Editing a minibinder against cytochrome c5

The target was cytochrome c5 from Legionellaceae: MRIHYTIYTLVFLLLQPVYAETHHPQEFLQSISGDKNEGKEIYNHFCVNCHASKPLIPLGAPRIGNEADWKVRLQQGMKVLFEHTNEGLNAMPPRGGCFECTDKQLKRAIKYMLPKQPKS

The starting design was an 84-residue minibinder: MLEARNLEEAVRGLREARESPRFQTLLVYREGIEDIEEFIRELKRIIRGSGFRLIERREPDYLSIWVFDARGKPKFYISIELIQ

Co-folded model of the target and the binder:
């Protein structure tokens, strides 16, 4: 009798809804932490509406991978780029709206949006 | 950045942001809001009734609202937590 009860209890625990683990942005960020595509996942969840090549919110944000859009910003250096992202700039909200991102996560999202740099 | 935990605080935040010459951000916390869909509906009605225009994007976990004045200048970004 105890074996059957234990088996039913274990099966019941395994059927818990998975989506319940992502009830708010902090849980989403925890679910993707350490993933190889963490920066891309953050970009798609928080940044894409303004930073896409064809943005939903056309506010003149630098477009993902666009060398011309990013050139001036990169000339100011990565420290300044991060500071502006963290504090917000013009119509970009602080941290791009990812208030729950760690600094590392935010930097990974920024790096995902930059044009490729074959040398420093 | 402005924060709100109910409709009264959100409306106060919008009023403060209207008086500011700078772009403002409002973060709305989910905790303590009984009917999140009614909250959102009422907030949008107030924004539009104040002569602003808005664009929204919904994720499962949060709602983004960008708010523009009558001239098309961005004035506010509002982030609303959707899930407890």
């Amino acid at each position: 009798m105890r074996i059957h009860y234990t088996i039913y209890t274990l099966v019941f625990l395994l059927l818990q809804p998975v989506y319940a683990e992502t009830h708010h942005p902090q849980e989403f960020l925890q679910s993707i932490s350490g993933d190889k595509n963490e920066g891309k996942e953050i970009y798609n969840h928080f940044c894409v509406n303004c930073h896409a090549s064809k943005p939903l919110i056309p506010l003149g944000a630098p477009r993902i991978g666009n060398e011309a859009d990013w050139k001036v910003r990169l000339q100011q250096g990565m420290k300044v780029l991060f500071e502006h992202t963290n504090e917000g700039l013009n119509a970009m909200p602080p941290r791009g709206g990812c208030f729950e991102c760690t600094d590392k996560q935010l930097k990974r999202a920024i790096k995902y949006m930059l044009p490729k740099q074959p040398k420093s | 950045m402005l924060e709100a935990r109910n409709l009264e605080e959100a409306v106060r935040g919008l009023r403060e942001a209207r008086e500011s010459p700078r772009f403002q951000t409002l973060l709305v916390y989910r905790e303590g809001i009984e009917d999140i869909e009614e909250f959102i509906r009422e907030l949008k009605r107030i924004i539009r009734g104040s002569g602003f225009r808005l664009i929204e994007r919904r994720e499962p976990d949060y709602l983004s609202i960008w708010v523009f004045d009558a001239r098309g200048k961005p004035k506010f970004y509002i982030s609303i937590e959707l899930i407890q």

All structures and binding effects described here were computed predictions rather than measurements.

The first candidate carried Tyr77→Gln, at a binder strand position whose ring rested on the target's Pro93. For this binder, the edit was predicted to hinder binding severely. No reliable pose emerged, perhaps because glutamine lacks the flat aromatic face that suits a proline. The starting design remained the template, the best design so far and the basis for the next edit.

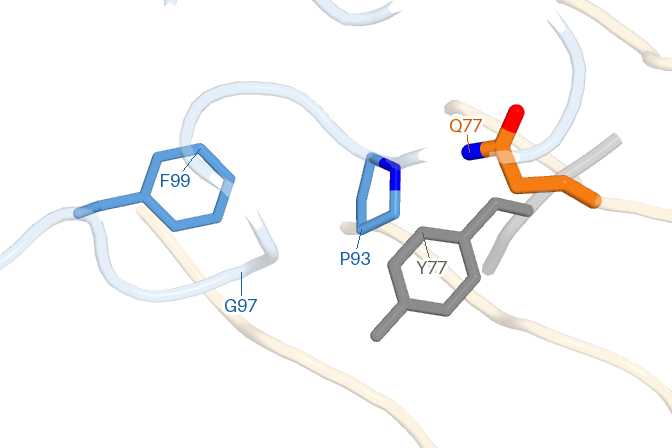
Tyr77→Gln, with the old side chain in gray, the new one in orange, and target Pro93, Gly97 and Phe99 in blue. Only one of the repeated predictions is pictured each time, with dashes for its possible hydrogen bonds; the discussion ignores those that don't recur across predictions.

Ser79→Val changed a residue on the same strand that grazed the target's Phe99. In silico, affinity fell far below the template's, and the binder's placement became uncertain. Valine might seem a natural partner for phenylalanine, but its branched side chain may have needed more room than this spot offered.

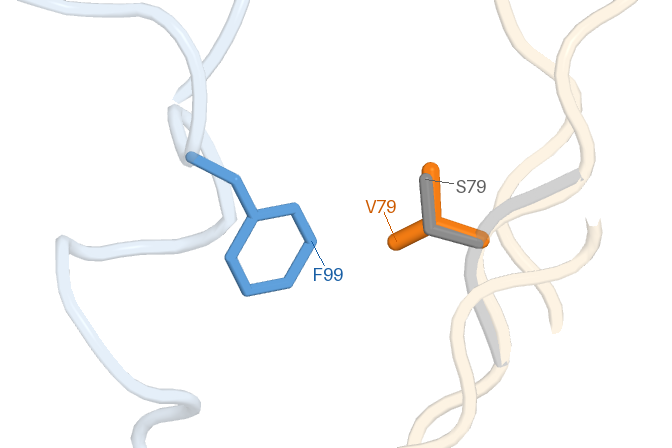
Ser79→Val laid onto the template's pose, beside target Phe99.

Glu59→Leu replaced a binder strand residue lying against the target's His45. Think of it as a predicted upgrade to binding. Leucine kept that contact, probably covering the histidine ring without the cost of partly burying a charge. Nearby, binder Arg57 gained a hydrogen bond to the backbone of target Asn44, and binder Ile55 took over its contact with target Leu56. This candidate became the template.

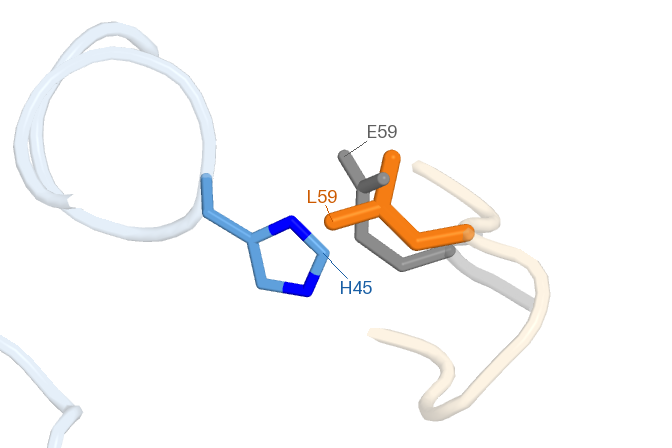
Glu59→Leu beside target His45.

Tyr77→Thr put a small polar residue in place of the ring on target Pro93. The edit greatly hindered modelled binding and left no dependable pose. Threonine generally suits strands, so the likelier problem was the missing tyrosine contact.

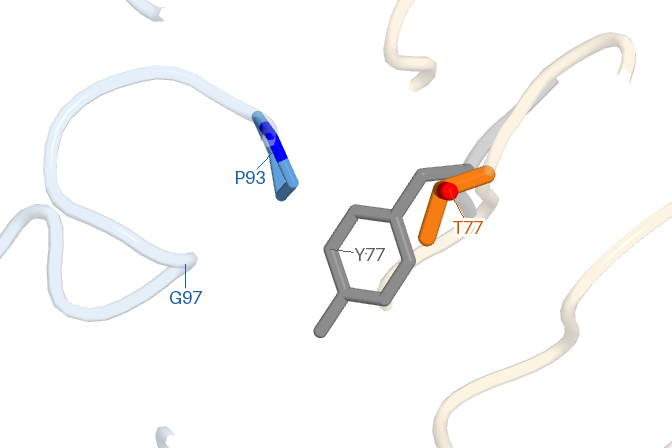
Tyr77→Thr laid onto the template's pose, near target Pro93 and Gly97.

Gln84→Asp altered the binder's C-terminal residue, which shared a backbone hydrogen bond with target His24. Computed affinity was on par with the template's. Aspartate lost that bond and only brushed target Thr22, suggesting that this tip contributed little. The template kept Gln84.

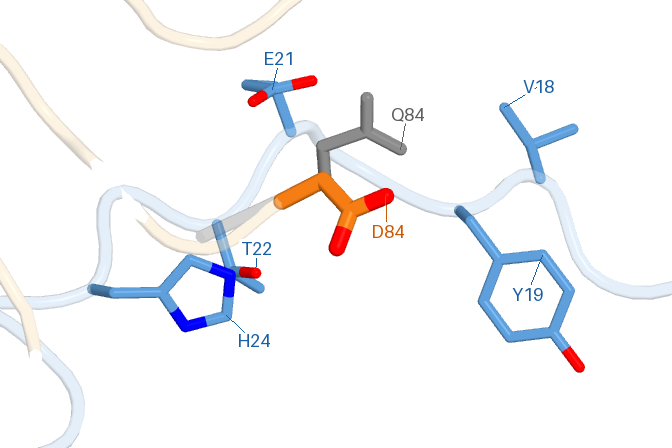
Gln84→Asp near target Glu21, Thr22 and His24.

Tyr77→Arg exchanged the ring on target Pro93 for a long, positive side chain. This amounted to a large downgrade in predicted binding. Arginine lay against target Phe46, hydrogen-bonded to the backbone of Gly97 and formed a salt bridge with Glu100. But the pose moved: binder Phe23 left target Asn90 and Ala91 for Pro93, Gly97 and Phe99, and binder Thr25 lost target Pro94. Together with the glutamine and threonine results, this suggested that tyrosine seated the binder in a way new polar contacts could not replace.

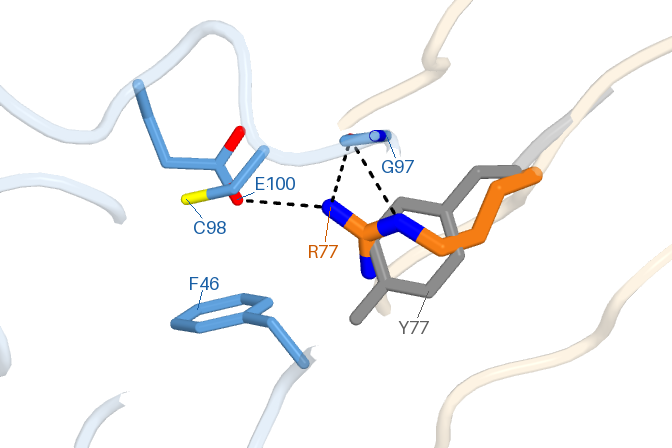
Tyr77→Arg with the old binder laid onto the new pose, near target Phe46, Gly97 and Glu100.

Phe68→Val shrank a binder strand residue that only skimmed target Ile57 and Leu59 in the template. The edit was predicted to hinder binding badly, and no convincing pose remained. Such light contacts did not explain so large a loss, though the ring may have supported the binder's own structure.

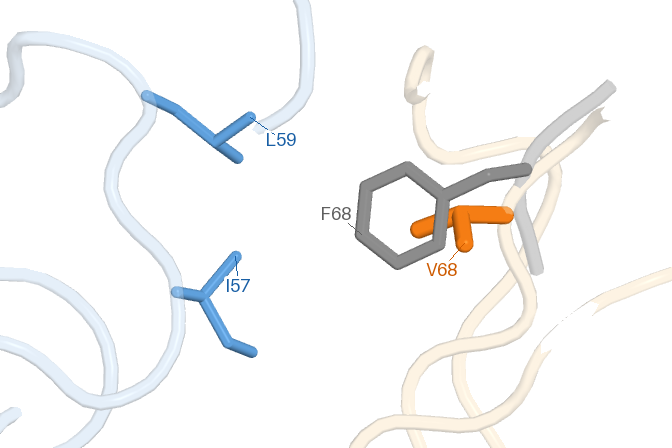
Phe68→Val beside target Ile57 and Leu59.

Phe23→Arg and Glu56→Asp came together. The binder's Phe23 sat in a loop against target Asn90 and Ala91, while its Glu56 just reached target Leu56. In silico, affinity declined steeply relative to the template, with no trustworthy pose. Losing the phenylalanine's packing was a plausible cause, but neither edit was tested alone.

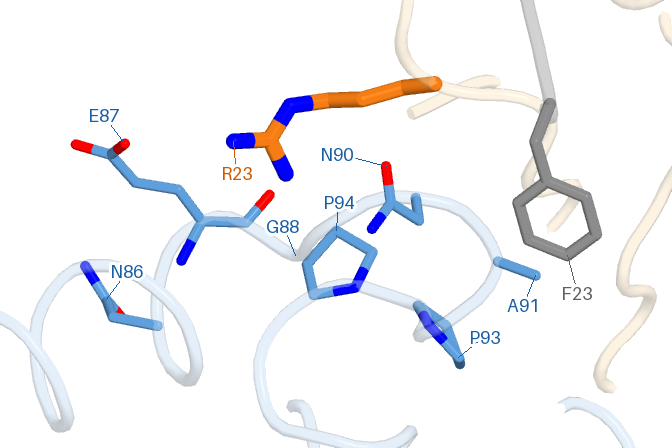
Phe23→Arg laid onto the template's pose, near target Asn90, Ala91 and Pro93.

Phe68→Asn placed a polar amide where the ring had skimmed target Ile57 and Leu59. Think of it as a major downgrade to modelled binding, with the pose unresolved. Since both a nonpolar and a polar replacement fared poorly, the position probably needed phenylalanine's size or shape.

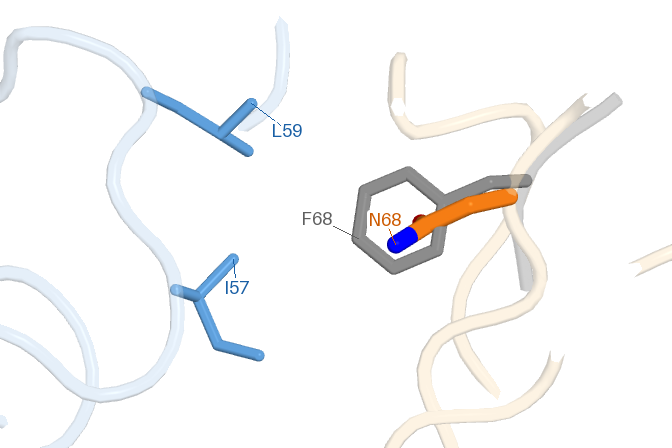
Phe68→Asn laid onto the template's pose, beside target Ile57 and Leu59.

Ile55→Glu was paired with Asp61→Glu. The binder's Ile55 nestled against target Leu56 and Ile57, while its Asp61 touched target His24, Pro25 and His45 and hydrogen-bonded to His45. The pair strongly hindered predicted binding, and the binder could not be placed reliably. A charge facing hydrophobic residues could have been costly, as could a longer acid overshooting its hydrogen bond. Their effects could not be separated.

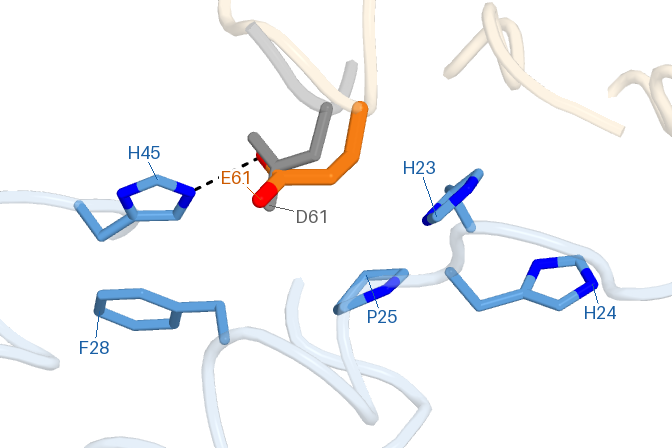
Asp61→Glu near target His24, Pro25 and His45.

Leu27→Arg and Glu81→Arg changed two binder strands at once. Leu27 had leaned on target Phe99, and Glu81 had sat near the like charge of target Glu100. Computed affinity improved over the template. Both arginines formed salt bridges with Glu100, Arg27 kept the Phe99 contact, and binder Ser79 settled against that ring too. Turning repulsion into attraction likely helped, although this candidate could not divide the credit. Both edits entered the template.

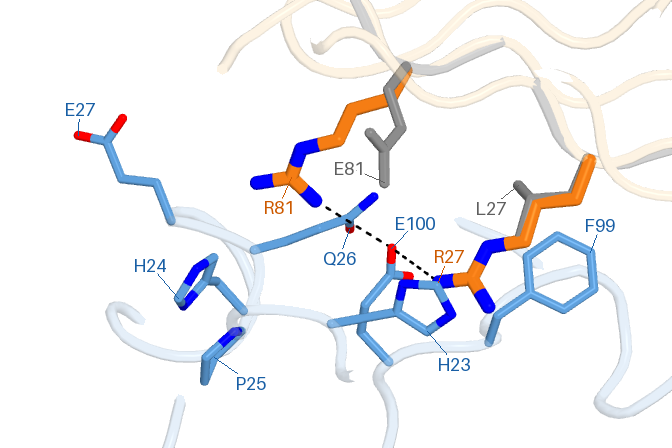
Leu27→Arg and Glu81→Arg with the old binder laid onto the new pose, near target Phe99 and Glu100.

Leu59→Gly and Arg81→Asp removed the binder side chain covering target His45 and reversed a charge paired with target Glu100. Together they were a large predicted downgrade. Neither new residue held a lasting target contact, the pose moved, and binder Arg57 lost its bond to target Asn44. Lost packing, a floppier strand and renewed repulsion were all possible causes.

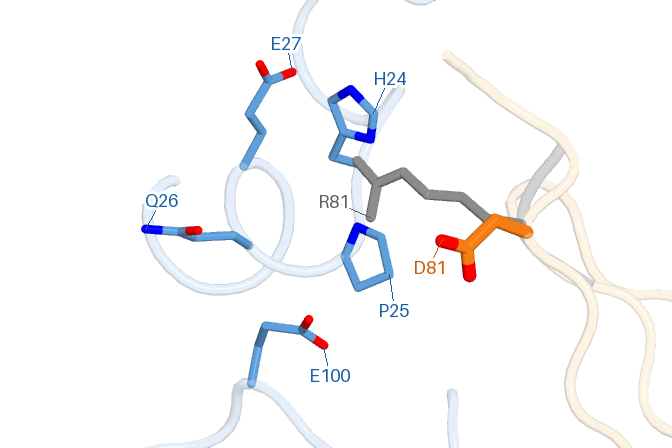
Arg81→Asp near target His24, Gln26 and Glu100.

Ile83→Asp changed a binder loop residue that had no consistent contact with the target. For this binder, the edit helped predicted binding. Aspartate only grazed target His24 and Glu27, but binder Glu31 now met target Thr22 and His23 and hydrogen-bonded to the backbone of His24. The benefit may therefore have been indirect, arising from how the loops settled. Asp83 was carried forward.

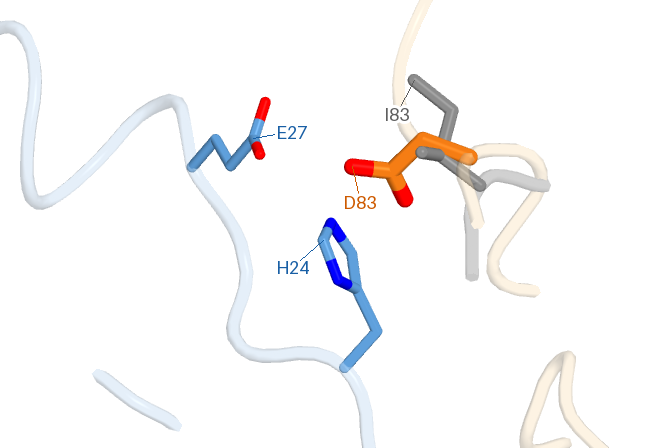
Ile83→Asp near target His24 and Glu27.

Gly32→Ser added a side chain where a binder loop brushed target Glu21. In silico, affinity declined relative to the template. Serine found no stable partner, binder Tyr29 lost target His23, and binder Glu31 lost target Thr22 and His23. Glycine may have allowed a backbone shape that kept these neighbors in place.

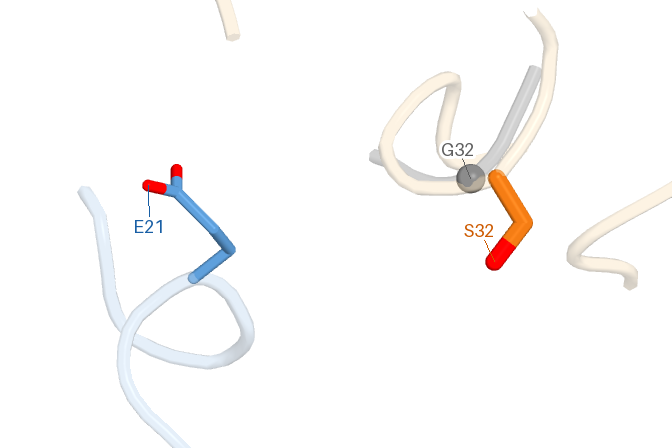
Gly32→Ser near target Glu21.

Phe23→Gly came with Arg57→Lys. The binder's Phe23 had rested on target Asn90 and Ala91, while its Arg57 lay along target Asn49 and hydrogen-bonded to both that residue and the Asn44 backbone. Think of the pair as a downgrade to expected binding. Glycine made no lasting contact, and lysine only skimmed target Asn49 and Leu56. Lysine kept the charge but lacked arginine's forked set of hydrogen bond donors. That, the missing ring, or both could have explained the loss.

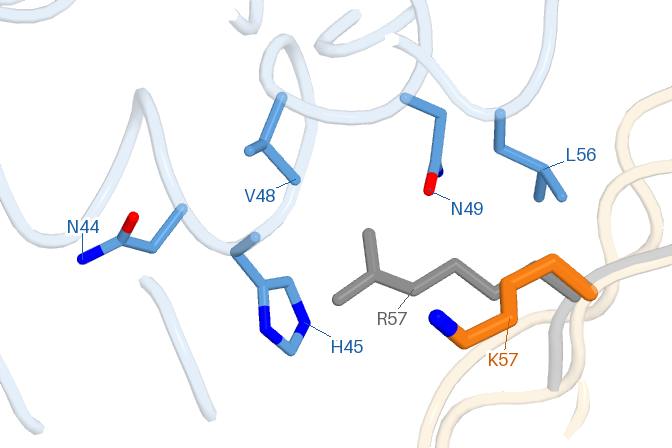
Arg57→Lys near target Asn44, Asn49 and Leu56.

Trp66→Phe trimmed a binder strand's aromatic side chain that lay on target Ile57. The edit was predicted to be binding-neutral. Phenylalanine kept that contact and added target Cys50 and Leu59, so touching more residues brought no clear advantage. Either ring apparently suited this hydrophobic patch, and the template kept Trp66.

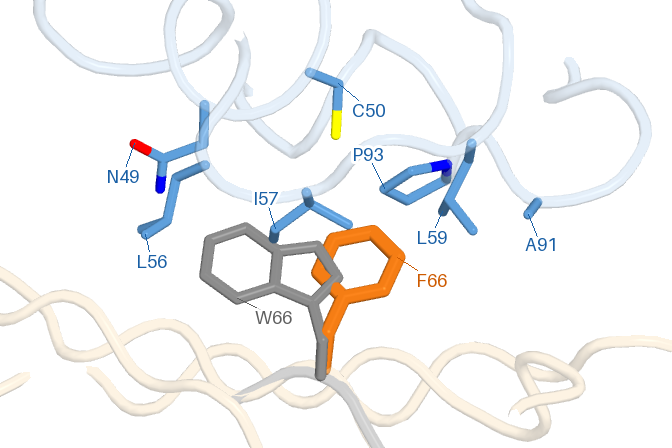
Trp66→Phe near target Cys50, Ile57 and Leu59.

Arg27→Leu restored the binder's original residue where arginine had touched target Phe99 and paired with Glu100. Modelled affinity fell below the template's. Leucine still met Phe99 but could not form the salt bridge, and binder Thr25 slipped off Phe99. Because Arg81 stayed in place, this candidate showed a contribution from Arg27 itself, probably through its charge.

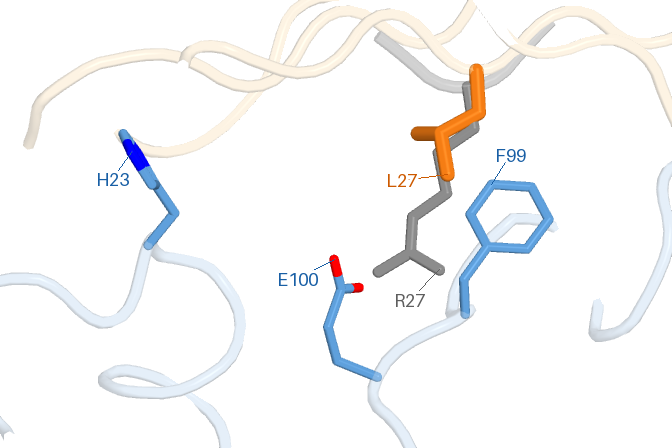
Arg27→Leu near target His23, Phe99 and Glu100.

The best design overall carried Glu59→Leu, Leu27→Arg, Glu81→Arg and Ile83→Asp. It had a confidently modelled interface and was predicted to bind far better than the starting design.

Its sequence was: MLEARNLEEAVRGLREARESPRFQTLRVYREGIEDIEEFIRELKRIIRGSGFRLIERRLPDYLSIWVFDARGKPKFYISIRLDQ

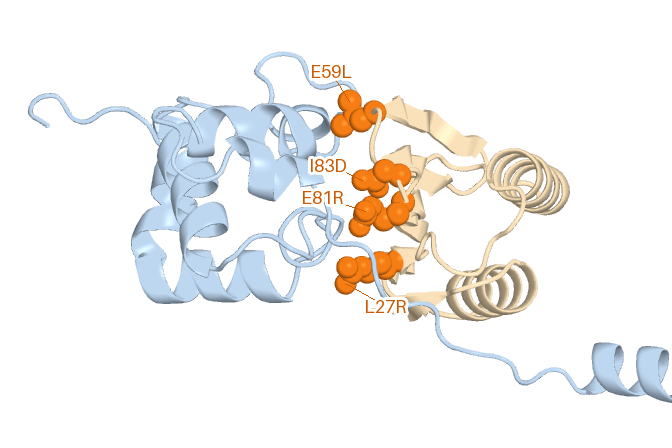
The final complex, with the target in pale blue, the binder in pale orange and the side chains that differ from the start as orange spheres.

Against this target, the predictions favored a binder that kept its aromatic residues: Tyr77 on target Pro93, Phe68 despite its light contact, and either tryptophan or phenylalanine at position 66 against target Ile57. They also favored leucine at binder position 59 over target His45, and arginines at 27 and 81 beside target Glu100. Toward the target's N-terminal stretch, they preferred aspartate at binder position 83 and glycine at 32, both apparently helping binder Glu31 reach the target.

The binder's hydrophobic Phe23 and Ile55 and its hydrogen-bonding Arg57 and Asp61 also looked worth keeping, though they were only edited in pairs. The predictions argued against trading the ring at 77 for polar contacts, shrinking position 68, putting branched valine in place of the small Ser79 and, less certainly, placing an acid near the target's Glu100.